Client: My target is a bacterial 2-iminobutanoate/2-iminopropanoate deaminase: MEGASIERQTELVLEQMKLCLETVGSSLDDVLKSNVYCTSVDKFAAVNAVYSRYFPSDPPARIFVCVPAWPGPFDIEIDCVAAA

My starting nanobody is: QVQLQESGGGLVQAGGSLRLSCAASGNIDNIFLTGWYRQAPGKERELVASIISNGSTYYADSVKGRFTISRDNAKNTVYLQMNSLKPEDTAVYYCAAIEVERDGNTYYDDGDRYYWGQGTQVTVSS

How does it sit?

Consultant: Structures and outcomes here are computed predictions of the interface, not measurements. Numbering is sequential along each chain, with no antibody scheme. CDR1, CDR2 and framework Leu47 cover the target's helical surface from Val41 to Ala49. CDR3 runs along a target strand, making backbone hydrogen bonds with Arg62, Phe64 and Cys66. This design is our initial reference.

Client: What does Tyr58→Ile in the binder's CDR2 do?

Consultant: It is predicted to impair binding. Tyrosine lies against the target's Glu7, Ala45, Ala46 and Ala49. Shorter, branched isoleucine may not span that patch, though the variant has no reliable pose.

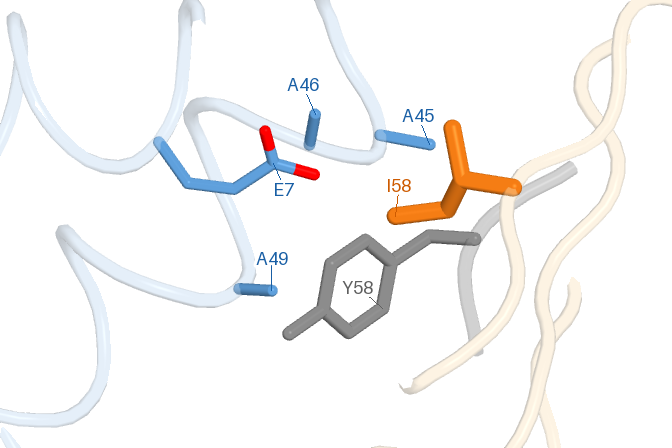
Tyr58→Ile near target Glu7, Ala45, Ala46 and Ala49, with the old side chain gray, the new orange and the target's residues blue. Dashes in these pictures mark polar contacts in a single prediction; the discussion ignores those that don't recur across predictions.

Client: And Ser56→Arg with Asp109→Phe?

Consultant: Together they are predicted to be deleterious. Ser56 touches the target's Asp42, and Asp109 forms a salt bridge with its Arg62, which phenylalanine cannot do. With the pose uncertain, neither change can be singled out.

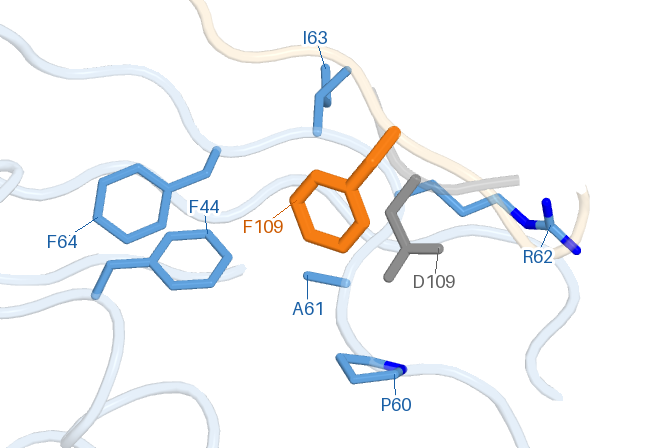
Asp109→Phe beside target Phe44 and Pro60 through Phe64.

Client: What about Tyr108→Val in CDR3?

Consultant: That is predicted to be neutral, so the reference stays. Valine still meets the target's Ile63, suggesting that a small hydrophobic group suffices. Elsewhere, binder Leu33 gains contact with target Ala45, among other shifts, while binder Thr106 loses target Val65.

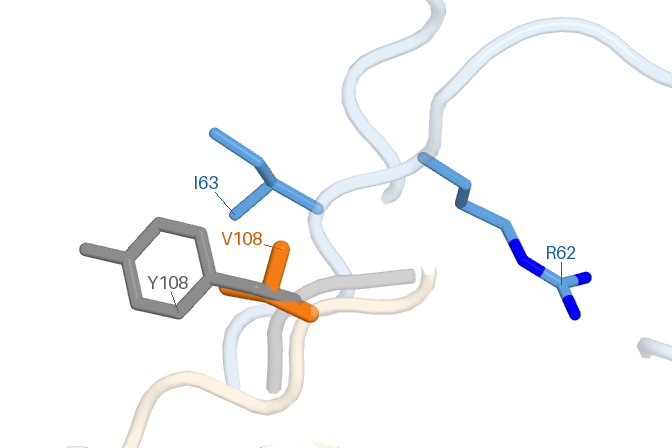
Tyr108→Val beside target Arg62 and Ile63.

Client: And Tyr108→Asp?

Consultant: Binding is predicted to weaken. No dependable pose emerges, but target Ile63 plausibly prefers tyrosine or valine to a charge that is costly to strip of water.

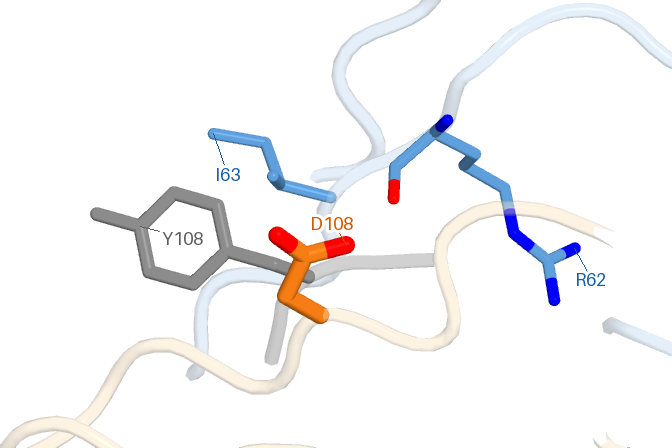
Tyr108→Asp with target Arg62 and Ile63.

Client: How does Phe32→Leu with Asn105→Phe fare?

Consultant: The pair is predicted to destabilize the complex severely. In the reference, CDR1's Phe32 rests on target Val41 and Phe44, while CDR3's Asn105 pairs with Cys66. The variant cannot be placed confidently, and either change could be responsible.

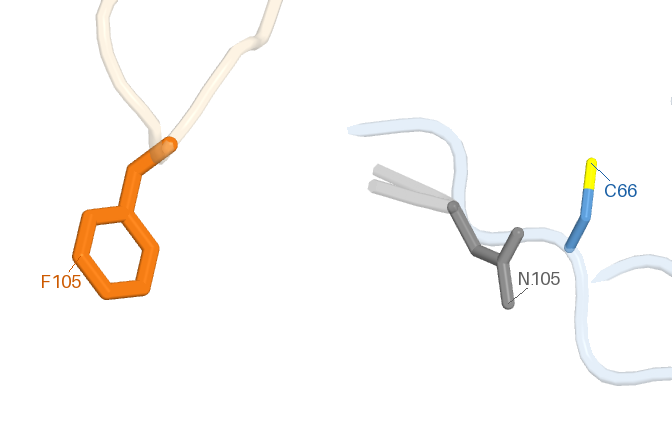
Asn105→Phe near target Cys66, with the variant laid onto the earlier pose.

Client: What about Asn54→Trp in CDR2?

Consultant: It is predicted to weaken binding. Asparagine only grazes the target's Val41 and Asp42. A bulky, rigid ring may fit poorly there, but the pose is too uncertain to tell.

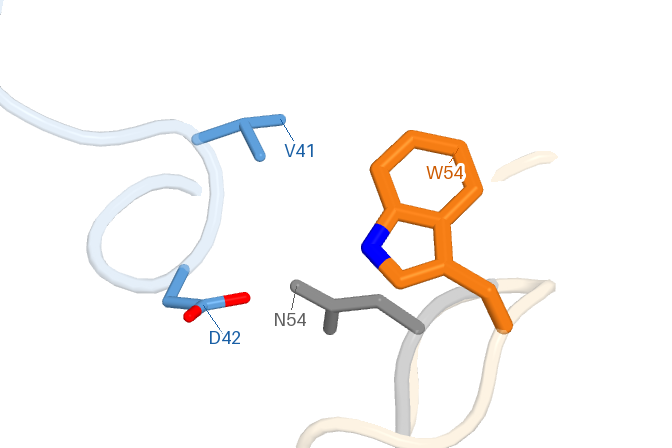
Asn54→Trp near target Val41 and Asp42.

Client: And Leu33→Tyr with Ile98→Lys?

Consultant: This variant is predicted to be deleterious. Leu33 nestles against target Phe44 and Asn48, and Ile98 brushes Asn48. Added bulk or a buried charge could be at fault; no trustworthy pose settles which.

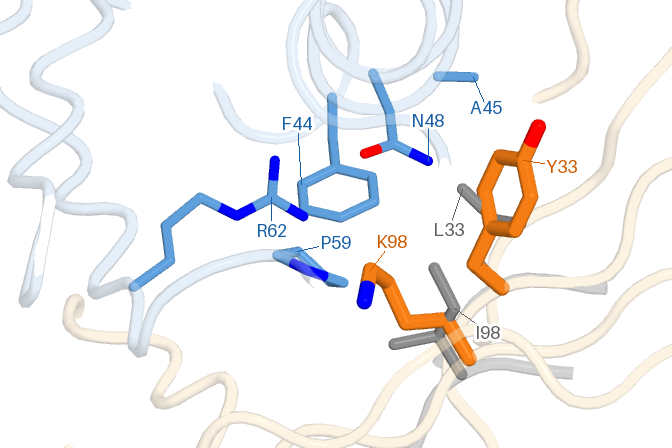
Leu33→Tyr and Ile98→Lys among target Phe44, Ala45, Asn48, Pro59 and Arg62.

Client: What does Tyr114→Arg in CDR3 do?

Consultant: It is predicted to improve binding greatly, and becomes the reference. The contacts don't explain why: tyrosine's packing against target Pro59 goes, and arginine sits near the like-charged Arg62. Binder Leu33 gains target Ala45, but it does so in the neutral Val108 variant too.

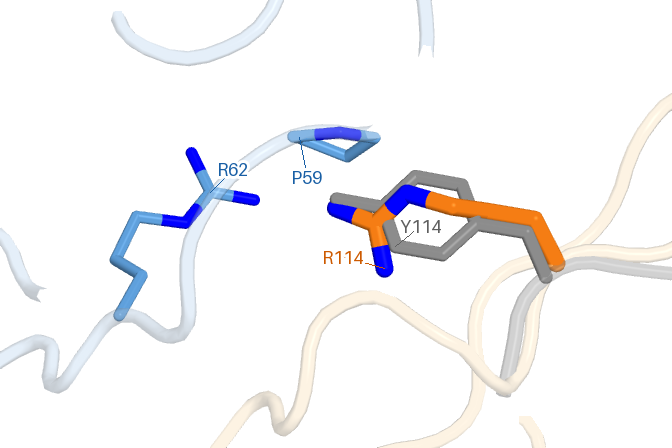
Tyr114→Arg near target Pro59 and Arg62.

Client: From there, Tyr58→Asn?

Consultant: The change is predicted to impair binding. Asparagine hydrogen-bonds to target Glu7 and keeps Ala45 and Ala46, but loses Ala49. Binder Asp109 also loses packing against target Arg62. Taken with the isoleucine result, this suggests that tyrosine's broad ring matters.

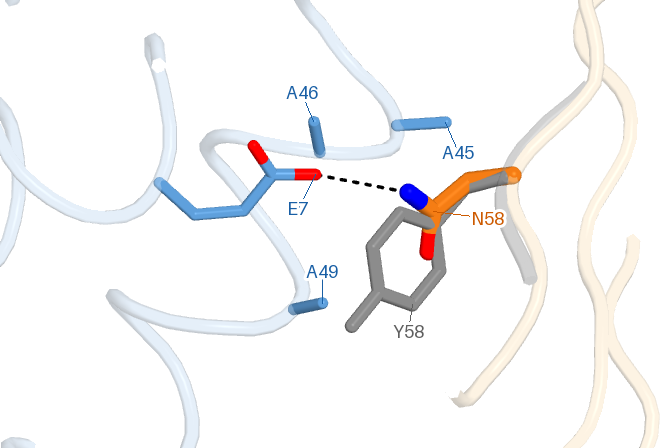
Tyr58→Asn beside target Glu7, Ala45, Ala46 and Ala49.

Client: And Ile52→Arg with Gly111→Glu?

Consultant: They are predicted to weaken binding sharply. CDR2's Ile52 contacts the target's hydrophobic Val41 and Phe44, while CDR3's Gly111 skims Pro59 through Ala61. Either site might resent a larger, charged residue, though the variant's placement is unresolved.

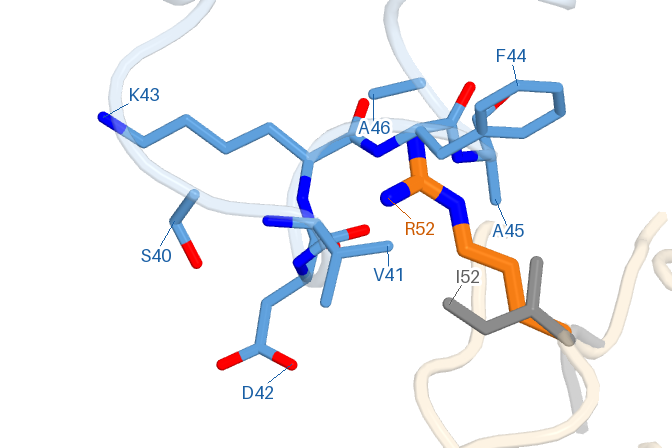
Ile52→Arg near target Ser40 through Ala46, with the variant laid onto the earlier pose.

Client: What about Tyr107→Ile in CDR3?

Consultant: This is predicted to stabilize the complex, so it joins Arg114 in the reference. Packing shifts from target Val41 and Phe64 to Phe44 and Phe64, and the backbone hydrogen bond with Phe64 remains. Isoleucine may fit more snugly against those rings, and its branched shape suits a strand.

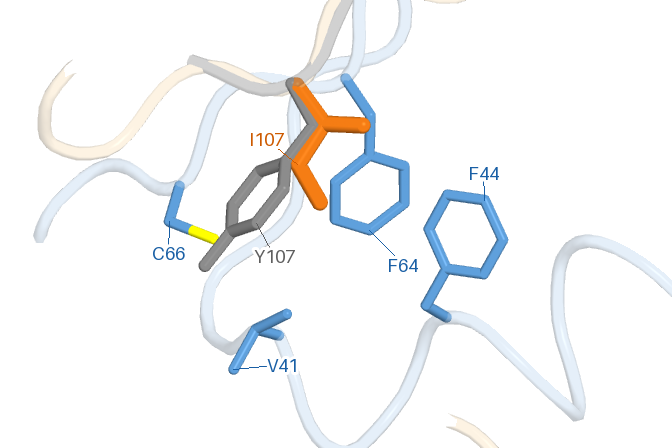
Tyr107→Ile among target Val41, Phe44, Phe64 and Cys66.

Client: And Asp109→Tyr?

Consultant: It is predicted to be deleterious. The salt bridge and backbone bond with target Arg62 vanish, and the binder adopts a different pose, with tyrosine against target Met17, Cys20 and Cys80. Aspartate probably helps hold CDR3 in register.

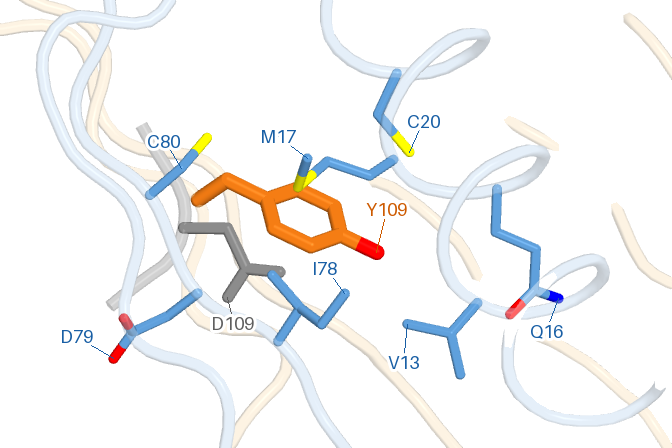
Asp109→Tyr near target Met17, Cys20 and Cys80, with the old binder laid onto the new pose.

Client: How about Ser56→Gly?

Consultant: Binding is predicted to stay about the same, and the reference keeps serine. Its hydrogen bond to target Asp42 is lost, while binder Ile52 shifts from target Val41 to Asp42. That bond appears dispensable.

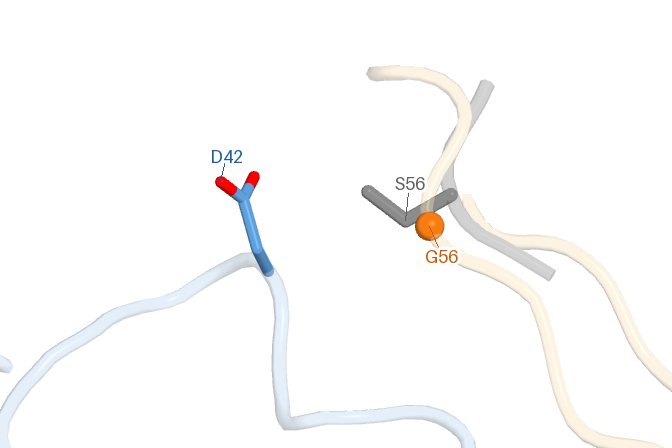
Ser56→Gly beside target Asp42.

Client: And Asn54→Arg with Arg102→Tyr?

Consultant: The combination is predicted to strengthen binding and becomes the reference. Arg54 replaces asparagine's hydrogen bond to target Asp42 with a salt bridge and leans on Val41. Unlike tryptophan, it offers flexibility and a complementary charge. In CDR3, Tyr102 also reaches Val41, where arginine had no lasting target contact, while Ile52 lets go of it. Either change, or both, could supply the gain.

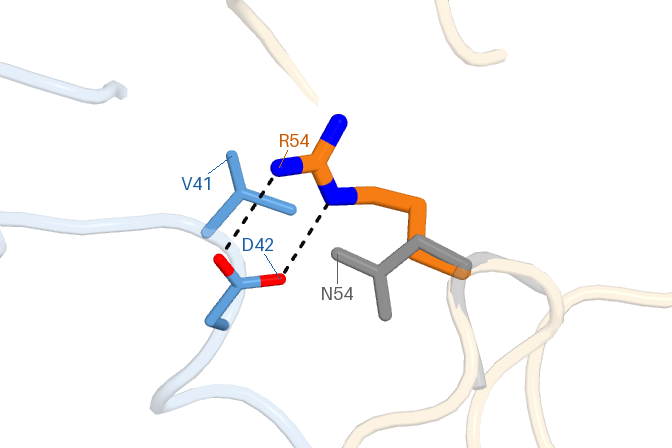
Asn54→Arg beside target Val41 and Asp42.

Client: What does Thr106→Met in CDR3 do?

Consultant: It is predicted to destabilize the complex. Threonine lightly touches target Ile63 through Val65, whereas methionine packs against Val65, so contacts alone don't explain the loss. Branched threonine may better support the extended backbone.

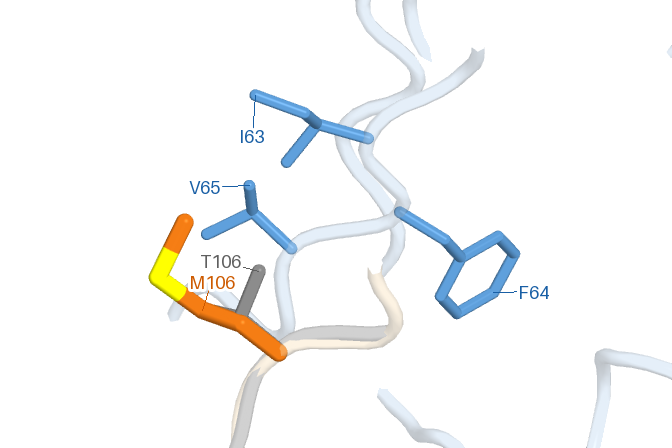
Thr106→Met along target Ile63, Phe64 and Val65.

Client: And Phe32→Pro?

Consultant: That is predicted to be strongly deleterious. The ring's contact with target Phe44 disappears, proline finds no steady partner, and binder Ile52 loses target Ala45. Proline may also distort CDR1.

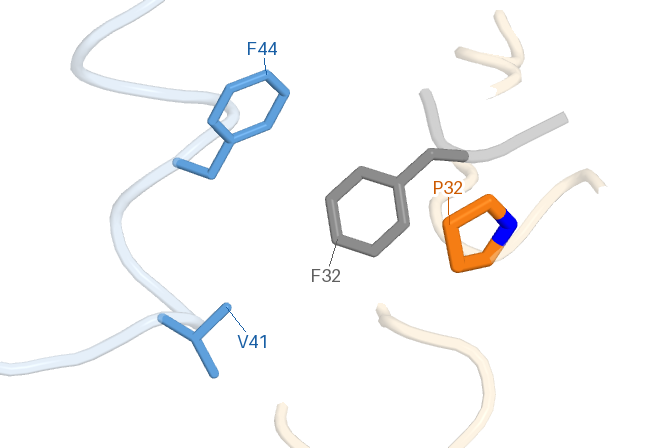
Phe32→Pro near target Val41 and Phe44.

Client: Which design comes out best?

Consultant: The one carrying Asn54→Arg, Arg102→Tyr, Tyr107→Ile and Tyr114→Arg. Its interface is confidently modelled, and it is predicted to bind far better than the start: QVQLQESGGGLVQAGGSLRLSCAASGNIDNIFLTGWYRQAPGKERELVASIISRGSTYYADSVKGRFTISRDNAKNTVYLQMNSLKPEDTAVYYCAAIEVEYDGNTIYDDGDRRYWGQGTQVTVSS

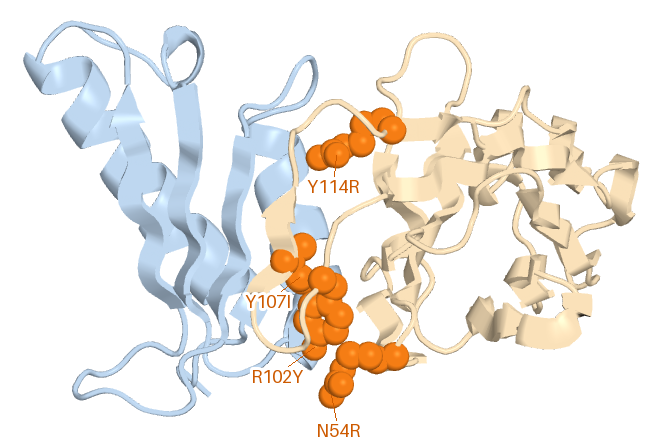
The final complex, with the target pale blue, the binder pale orange and the changed side chains as orange spheres.

Client: So what does this target want?

Consultant: The predictions favor hydrophobic cover for its Val41, Phe44, Ala45 and Phe64, shared among binder Phe32, Leu33, Ile52 and Ile107. They also favor tyrosine at binder position 58, spanning the target's helical alanines and Glu7.

Along the target strand, they favor preserving the backbone bonds from binder residues 105, 107 and 109, with threonine at 106, tyrosine or valine at 108, and aspartate at 109 facing target Arg62. Arg54 and Tyr102 are favored as a pair around target Val41 and Asp42. Arg114 brings the largest predicted gain, for unclear reasons, while position 56 tolerates glycine.

They argue against proline at 32, tryptophan at 54, isoleucine or asparagine at 58, methionine at 106, aspartate at 108 and an aromatic residue at 109.